Variants of an antibody Fv against a bacterial helix-turn-helix protein

The target, a bacterial DNA-binding helix-turn-helix protein: MSSFGDKVKKLRKEKGWSQDEFASKIGVHGRHIGKYENGSTMPNSETVIKMAKVFEVSTDYLLLGEGNANPTSKIRDQALLKEFEIVDQMNDKDREVIKSLIDAFIKKGRMEQVLGK

The starting Fv: VH: EVQLLESGGGLVQPGGSLRLSCAASGFTFSFYIMSWVRQAPGKGLEWVSSISGIYGNTYYADSVKGRFTISRDNSKNTLYLQMNSLRAEDTAVYYCARGPLVPVGSGYAMGVWGQGTTVTVSS VL: QAVLTQPASLSASPGASASLTCTLRSGISVGDYFIYWYQQKPGSPPQYLLRYRSDSDKQQGSGVPSRFSGSKDASANAGILLISGLQSEDEADYYCMIVHSDAKVFGGGTKLTVL

The predicted pose of the binder on its target:
Amino acid sequence: MSSFGDKVKKLRKEKGWSQDEFASKIGVHGRHIGKYENGSTMPNSETVIKMAKVFEVSTDYLLLGEGNANPTSKIRDQALLKEFEIVDQMNDKDREVIKSLIDAFIKKGRMEQVLGK
Amino acid sequence: EVQLLESGGGLVQPGGSLRLSCAASGFTFSFYIMSWVRQAPGKGLEWVSSISGIYGNTYYADSVKGRFTISRDNSKNTLYLQMNSLRAEDTAVYYCARGPLVPVGSGYAMGVWGQGTTVTVSS
Amino acid sequence: QAVLTQPASLSASPGASASLTCTLRSGISVGDYFIYWYQQKPGSPPQYLLRYRSDSDKQQGSGVPSRFSGSKDASANAGILLISGLQSEDEADYYCMIVHSDAKVFGGGTKLTVL
Repeated sequence: MSSFGDKVKKLRKEKGWSQDEFASKIGVHGRHIGKYENGSTMPNSETVIKMAKVFEVSTDYLLLGEGNANPTSKIRDQALLKEFEIVDQMNDKDREVIKSLIDAFIKKGRMEQVLGK
Repeated sequence: EVQLLESGGGLVQPGGSLRLSCAASGFTFSFYIMSWVRQAPGKGLEWVSSISGIYGNTYYADSVKGRFTISRDNSKNTLYLQMNSLRAEDTAVYYCARGPLVPVGSGYAMGVWGQGTTVTVSS
Repeated sequence: QAVLTQPASLSASPGASASLTCTLRSGISVGDYFIYWYQQKPGSPPQYLLRYRSDSDKQQGSGVPSRFSGSKDASANAGILLISGLQSEDEADYYCMIVHSDAKVFGGGTKLTVL
């Protein structure tokens, strides 16, 4: 049941902001922050956009749940993002093998031949 | 392999200027929060400055505000620190550090560090 | 008053546990912060160990052994790094850090000696 308000509170604490500091950064009174964080009031769309900017996350993450927090990424599957981070840390040879596999799936018609499954 | 390599340190007189560079490789540089952290000889760690990868927001320690400018060139995978009006107390090893992909999960943890570049401010 | 205070040194025996403290100044509460911990060996850059807010919201650094753990002592207004099963390679400087008003603030560091 913790959704928008809990995310806002966690992100504020990651920045080390008091409620008043956060309010100042997004142009609202500090009393509103408590209401946003406990879920009794939902901010308007302009305020959500300001929150996303100062928190450096996407508005989709703030509004729609555990989606992709990176506003420049189109990938919403958090498990897939973590897998890509692991692939990115692989040695060059293994990373190239994985990239070739993904490319083969994208180009269609090669799935059975690449994995033998 | 993820690597950060600082350069541009050296000896400079008080009031002088110096630009540090941090060449990044092995990751998608533009998505990561990047920081400078310094350590004076025999002293502890002091955060200097950070720049976000998403919106390019910049943050500075009070001790360097107005004198230092952090920037990044995502096309060159390079982080910069322009240091002006240098003082003796700016003498330190300067580390380049990579934060997490986004502030969610690991927050502002600096999980990857360079080997540092030494700045000496002395007449 | 410094934002974070750490004891300058701590000694403990191999195989024992060490409890490193990071005390926040009056006016800010440890309950409101993520506490980050870093290890630094002589001649090397720091390494990220872990961060801790609560048992349900914590993160271990890549490759950091589970014998390193975080907690808090609310009555002392302090973050705690616990190192169990001490090994000689744990001898190092340990720094805590918080994010406070957008600034990353380090403690002064604790030199841990394993003897």

The site centered on two charged patches of the target. One comprised helical Lys10, Lys13, Glu14 and Lys15, loop residues Gly16 and Trp17, and nearby Glu21 and Lys25. The other ran from helical Lys53 into the loop carrying Glu56 and Val57.

Binder residues carry H: or L: for the heavy or light chain, target residues have no prefix, and numbering is sequential along each chain. All structures and outcomes came from computation, with nothing measured experimentally. Each round mutated the reference, meaning the best design so far.

Round 1 tested H:p.Leu101Lys/L:p.Val99Asn. H:Leu101 in CDR-H3 had grazed Glu85, and L:Val99 in CDR-L3 had rested against Glu14 and Lys15. The pair ranked worse than the starting reference. No reliable pose emerged; the polar replacements may have weakened nonpolar packing.

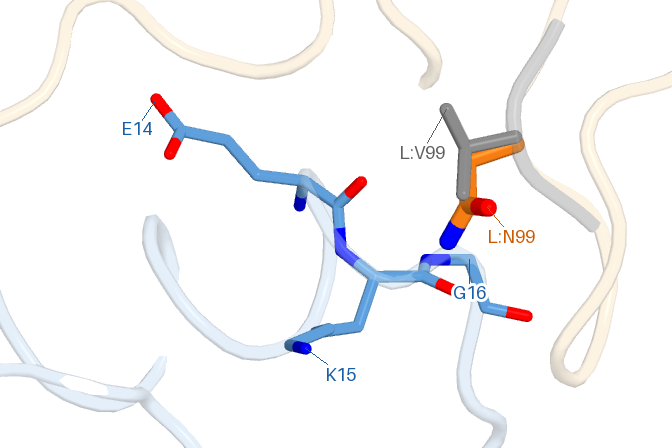
L:p.Val99Asn is shown with the old side chain gray, the new one orange, and target Glu14, Lys15 and Gly16 blue. Throughout, dashed lines are the polar contacts of just the one model drawn; the text goes by what most predictions agree on, which may be fewer bonds.

Round 2 made the single mutation L:p.His100Tyr, at a CDR-L3 residue that had brushed Lys15 and Gly16. Predicted affinity was lower. The complex could not be modelled with confidence, and such light original contacts did not explain the loss.

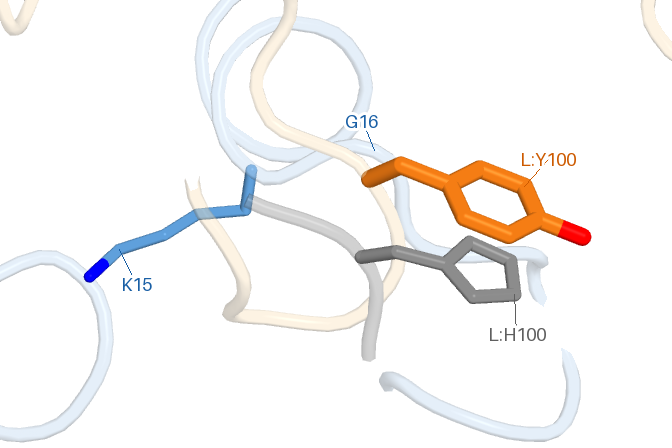
L:p.His100Tyr is shown beside target Lys15 and Gly16.

In round 3, H:p.Arg98Tyr/L:p.Arg51Asn replaced two arginines. H:Arg98 had no stable target contact, while framework residue L:Arg51 had formed a salt bridge with Glu14, close to the like charge of Lys10. The variant scored below the reference. Its placement was uncertain, so a disturbed CDR-H3 base could not be distinguished from a poorer fit at L:51.

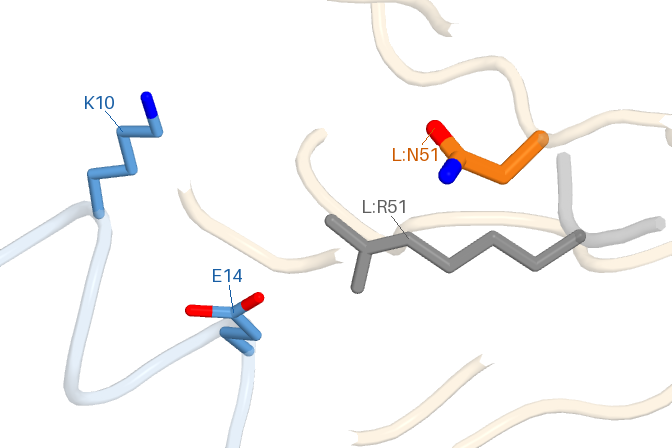
L:p.Arg51Asn is shown with target Lys10 and Glu14.

Round 4 introduced L:p.Phe34Lys/L:p.Asp57Tyr. L:Phe34 in CDR-L1 had lain across Lys10, Lys13 and Glu14, and L:Asp57 in CDR-L2 had formed a salt bridge with Lys10. The change was computed to be unfavorable, and gave no dependable pose. Adding a positive charge and removing a negative one probably suited this lysine-rich helix poorly.

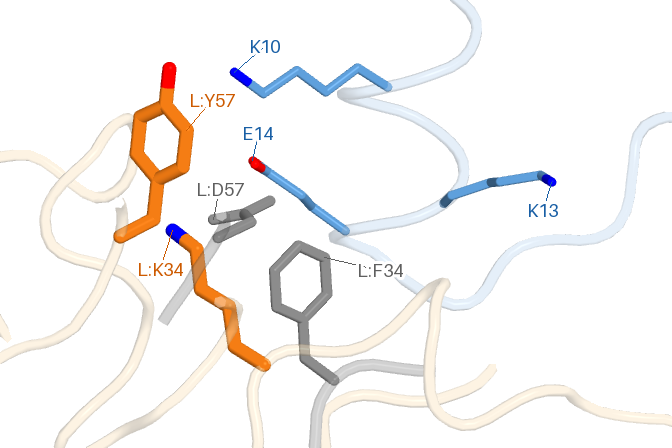
L:p.Phe34Lys/L:p.Asp57Tyr is shown with target Lys10, Lys13 and Glu14.

Round 5 altered CDR-H2 with H:p.Ser52Gly/H:p.Ile54Tyr. The serine had hydrogen-bonded to Glu56, and the isoleucine had leaned on Pro71. This variant ranked better and became the reference. H:Gly52 only skimmed Glu56, but H:Tyr54 covered both Pro71 and Thr72. The broader aromatic surface may have outweighed the lost hydrogen bond, although neither mutation was tested alone.

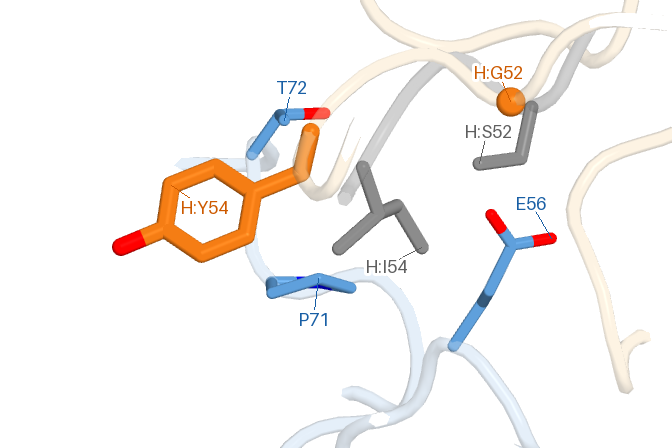
H:p.Ser52Gly/H:p.Ile54Tyr is shown with target Glu56, Pro71 and Thr72.

Round 6 applied H:p.Pro103Arg/H:p.Val104Pro to CDR-H3. In the reference, H:Pro103 sat against Val57 and Tyr61, and H:Val104 had no persistent contact. The pair was predicted to impair binding. H:Pro104 took over the packing, H:Arg103 found no steady partner, and the Fv shifted. CDR-H2 gained contacts around Glu56, but the salt bridge to Glu14 was lost, as were packing and a backbone bond at Lys15, plausibly a poor trade.

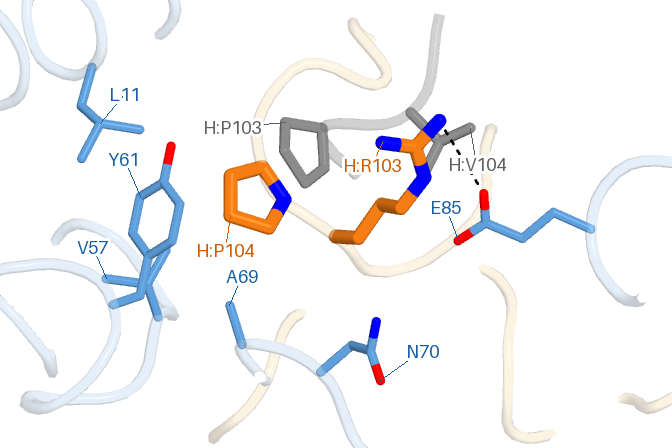
H:p.Pro103Arg/H:p.Val104Pro is shown near target Val57, Tyr61, Ala69 and Asn70.

Round 7 tested H:p.Tyr108Arg/L:p.Tyr33Val. H:Tyr108 in CDR-H3 had packed against Glu14 and Lys15, while L:Tyr33 in CDR-L1 had just reached Gly16. Predicted affinity was far lower, and no binding mode was resolved. Exchanging an aromatic ring for a positive charge beside Lys15 was one possible cause.

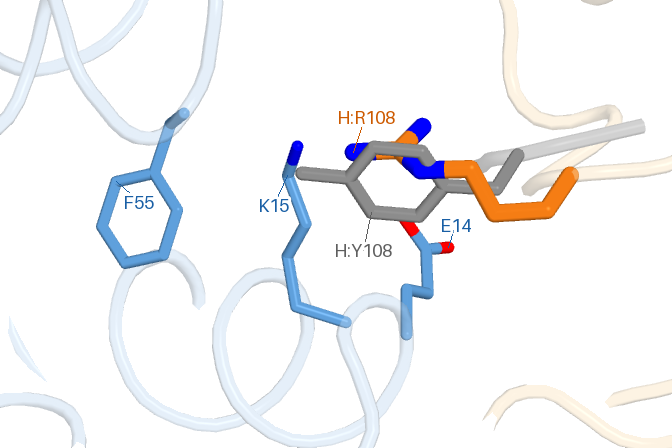
H:p.Tyr108Arg is shown with target Glu14, Lys15 and Phe55.

Round 8 brought in H:p.Ile33Arg/L:p.Arg51Tyr. H:Ile33 in CDR-H1 had scarcely met Glu56, and L:Arg51 still bridged to Glu14 beside Lys10. The variant scored above the reference and replaced it. In a shifted pose, H:Arg33 formed a salt bridge with Glu56 and L:Tyr51 lightly touched Lys10. The H:Gly107 backbone gained a hydrogen bond to Glu14, while H:Asn57 lost one to Glu56. The new charge pair, reduced repulsion at Lys10, or both may have compensated for the missing Glu14 bridge.

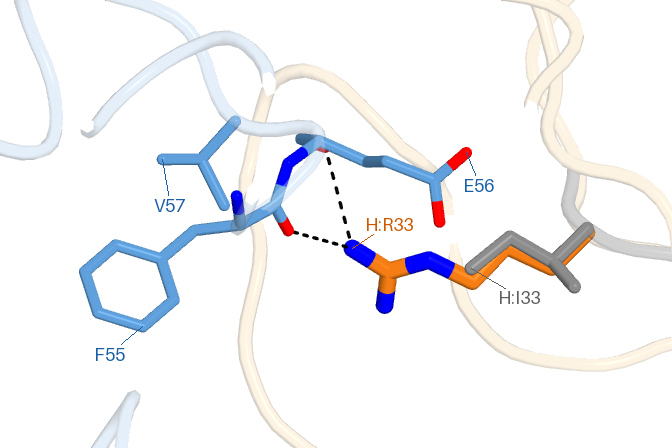
H:p.Ile33Arg is shown with target Phe55, Glu56 and Val57.

In round 9, H:p.Arg33Lys/L:p.Asp57Glu exchanged the salt-bridge partners of Glu56 and Lys10, respectively. The pair ranked far worse. Both bridges survived, but L:Glu57 lay near the like charge of Glu14, and L:Phe34 lost its packing against Lys10 and Lys13, although H:Val104 gained contact with Tyr61. The longer acid may have unsettled the fit along the helix; the lysine's share was unknown.

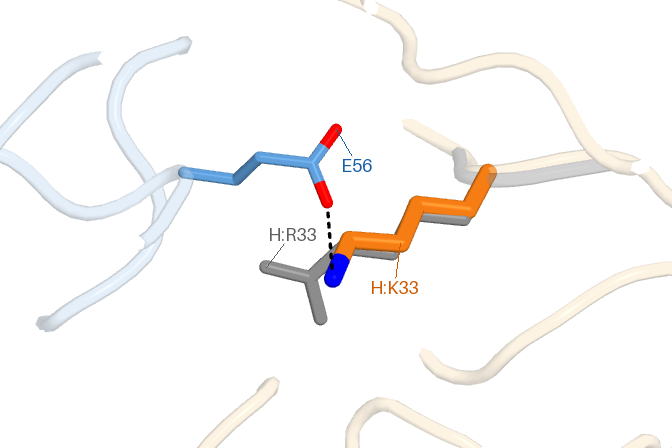
H:p.Arg33Lys is shown beside target Glu56.

Round 10 tested H:p.Asn57Phe/L:p.Val99Leu. H:Asn57 in CDR-H2 had hydrogen-bonded to the Lys53 backbone and rested on Glu56, and L:Val99 had adjoined Glu14 and Lys15. The change was computed to be strongly unfavorable. No trustworthy pose was obtained, but both replacements were bulkier, and a phenyl ring could not supply that hydrogen bond.

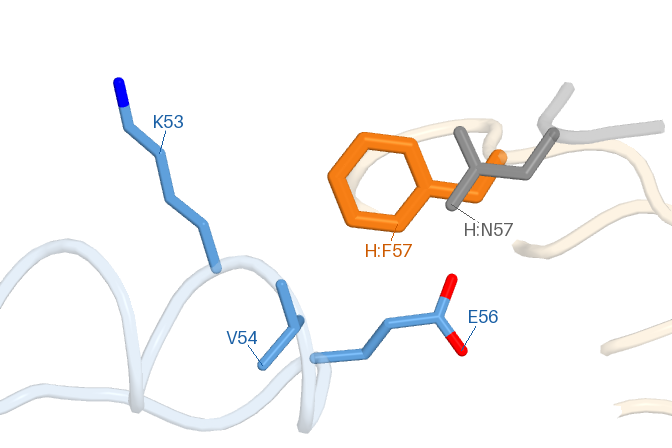
H:p.Asn57Phe is shown with target Lys53, Val54 and Glu56.

Round 11 introduced H:p.Phe31Met/L:p.Asp57Asn. H:Phe31 in CDR-H1 had no consistent partner, whereas L:Asp57 had paired with Lys10. The variant scored far below the reference and could not be placed reliably. Neutralizing the aspartate probably cost its salt bridge, though the methionine may also have mattered.

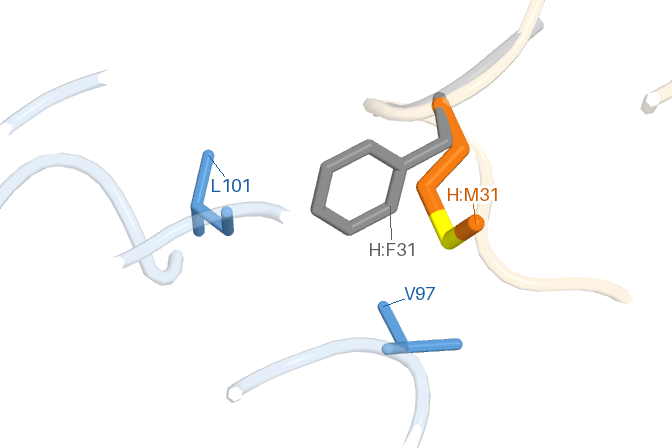
H:p.Phe31Met is shown with target Val97 and Leu101.

Round 12 changed CDR-L3 with L:p.His100Ala/L:p.Ser101Arg. The histidine had grazed Lys15 and Gly16, and the serine had made backbone hydrogen bonds to both, plus a hydrogen bond to Glu21. Predicted affinity was lower. The pose moved, yet L:Ala100 kept the light contacts, and L:Arg101 kept the backbone bonds while packing and forming a salt bridge with Glu21. These contacts did not account for the decline.

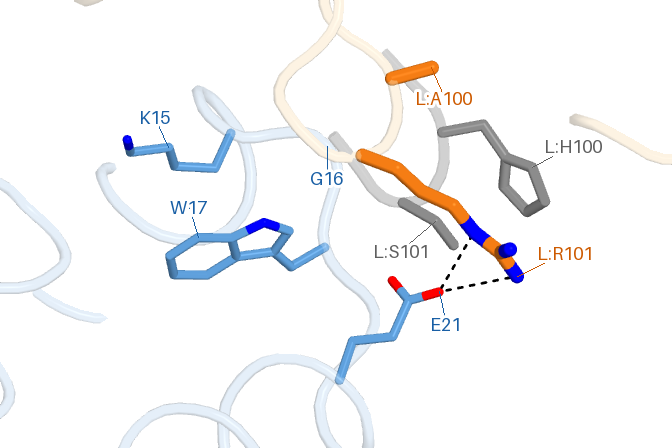
L:p.His100Ala/L:p.Ser101Arg is shown with target Lys15, Gly16, Trp17 and Glu21.

Round 13 made the single mutation L:p.Arg53Tyr in CDR-L2, where the arginine had been in marginal contact with Lys10 and Lys13. It was predicted to improve binding greatly and was carried into the reference. L:Tyr53 merely brushed Lys13, so relief of repulsion near the two lysines seemed a likelier reason than new packing.

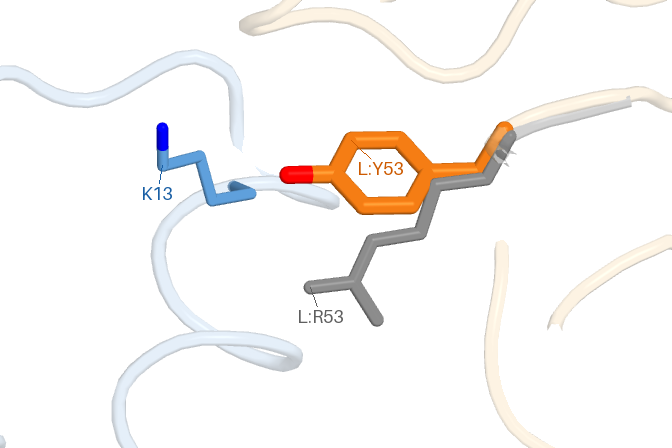
L:p.Arg53Tyr is shown beside target Lys13.

Round 14 applied H:p.Leu101Tyr/L:p.Ser101Thr. H:Leu101 now lay against Leu81, and L:Ser101 still bonded to Lys15, Gly16 and Glu21. The variant ranked about level with the reference, which was retained. In a shifted pose, H:Tyr101 only skimmed Leu81, and L:Thr101 kept the backbone bonds but not the one to Glu21. This suggested that the Glu21 bond was dispensable.

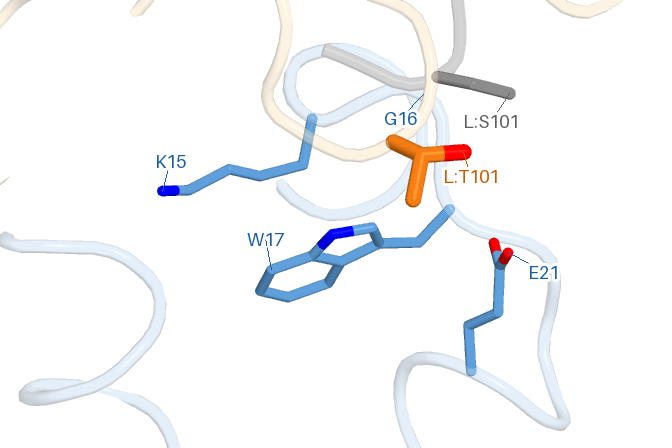
L:p.Ser101Thr is shown with target Lys15, Gly16, Trp17 and Glu21.

Round 15 repeated H:p.Asn57Phe/L:p.Val99Leu on the current reference, where H:Asn57 hydrogen-bonded to Lys53 and Glu56, and L:Val99 contacted Glu14 and Lys15. The pair ranked far worse. H:Phe57 packed against Lys53 and Glu56 without hydrogen bonds, and L:Leu99 retained only Lys15. Although H:Arg33 regained a Glu56 salt bridge absent from this reference, H:Tyr59, L:Ser101 and L:Asp102 all lost hydrogen bonds to Lys15. Added bulk may have pried that network apart.

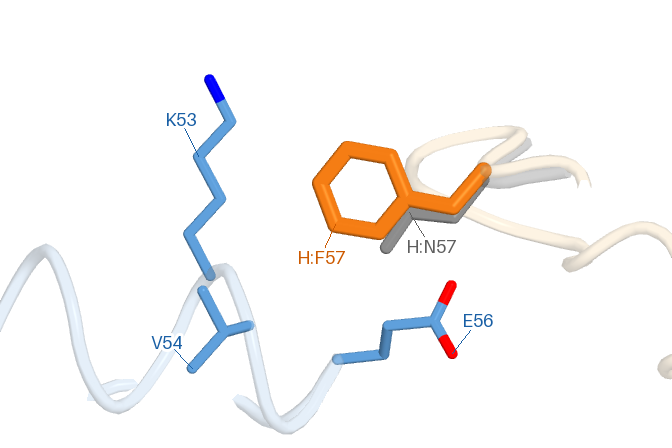
H:p.Asn57Phe is shown near target Lys53, Val54 and Glu56.

Round 16 tested H:p.Pro103Asn/H:p.Val104Thr. The proline had rested on Val57 and Ser58, and the valine had no lasting contact. Predicted affinity was essentially unchanged, and the reference stayed. H:Asn103 made faint contacts around Val57 and Asn70, H:Thr104 grazed Tyr61, and H:Arg33 gained the Glu56 salt bridge. This part of the loop apparently tolerated small polar residues.

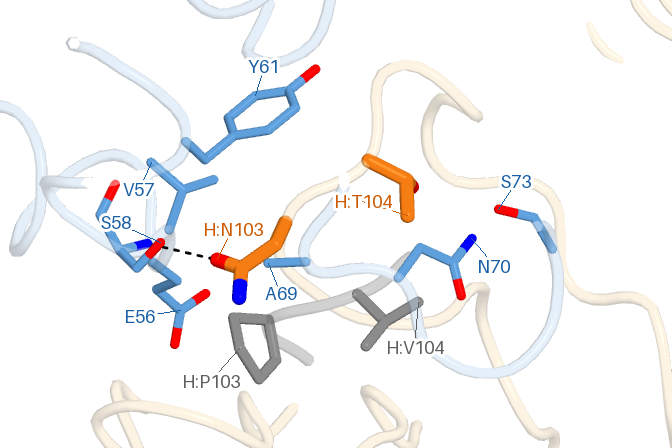
H:p.Pro103Asn/H:p.Val104Thr is shown near target Glu56, Val57, Ser58 and Tyr61.

The best design overall came from round 13: VH: EVQLLESGGGLVQPGGSLRLSCAASGFTFSFYRMSWVRQAPGKGLEWVSSIGGYYGNTYYADSVKGRFTISRDNSKNTLYLQMNSLRAEDTAVYYCARGPLVPVGSGYAMGVWGQGTTVTVSS VL: QAVLTQPASLSASPGASASLTCTLRSGISVGDYFIYWYQQKPGSPPQYLLYYYSDSDKQQGSGVPSRFSGSKDASANAGILLISGLQSEDEADYYCMIVHSDAKVFGGGTKLTVL

It carried H:p.Ile33Arg/H:p.Ser52Gly/H:p.Ile54Tyr/L:p.Arg51Tyr/L:p.Arg53Tyr, ranked far better than the start, and had a confidently modelled interface.

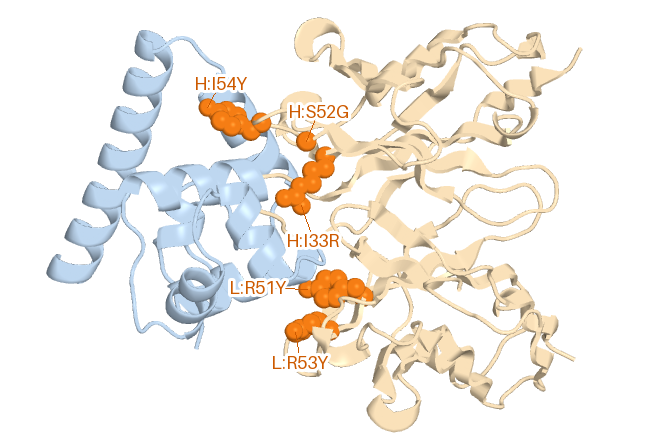
The whole final complex is shown with the target pale blue, the binder pale orange, and side chains differing from the start as orange spheres.

Along the helix from Lys10 to Lys15, the predictions favored short acids and neutral packing groups. L:Asp57 paired with Lys10, L:Asp32 with Lys13, and L:Asp102 with Lys15 and Lys25. Aromatic L:Phe34 and H:Tyr108 and compact L:Val99 supplied the packing, H:Ser106 and H:Gly107 hydrogen-bonded to Glu14, and the CDR-L3 backbone held Lys15 and Gly16. Tyrosine in place of arginine at L:53 was the only gain traceable to one mutation; the same exchange at L:51 belonged to a favorable pair.

Around Glu56, the predictions favored hydrogen-bonding side chains: H:Arg33 reaching the Phe55 backbone, H:Asn57 reaching the Lys53 backbone, and H:Tyr59 linking Glu56 with Lys15. Glycine at H:52 and tyrosine at H:54 were favored together. Mostly on the evidence of paired mutations, the changes to avoid were positive charge facing the target's lysines, a longer or neutral residue at L:57, loss of the rings at L:34 and H:108, and extra bulk at H:57, L:99 or L:100.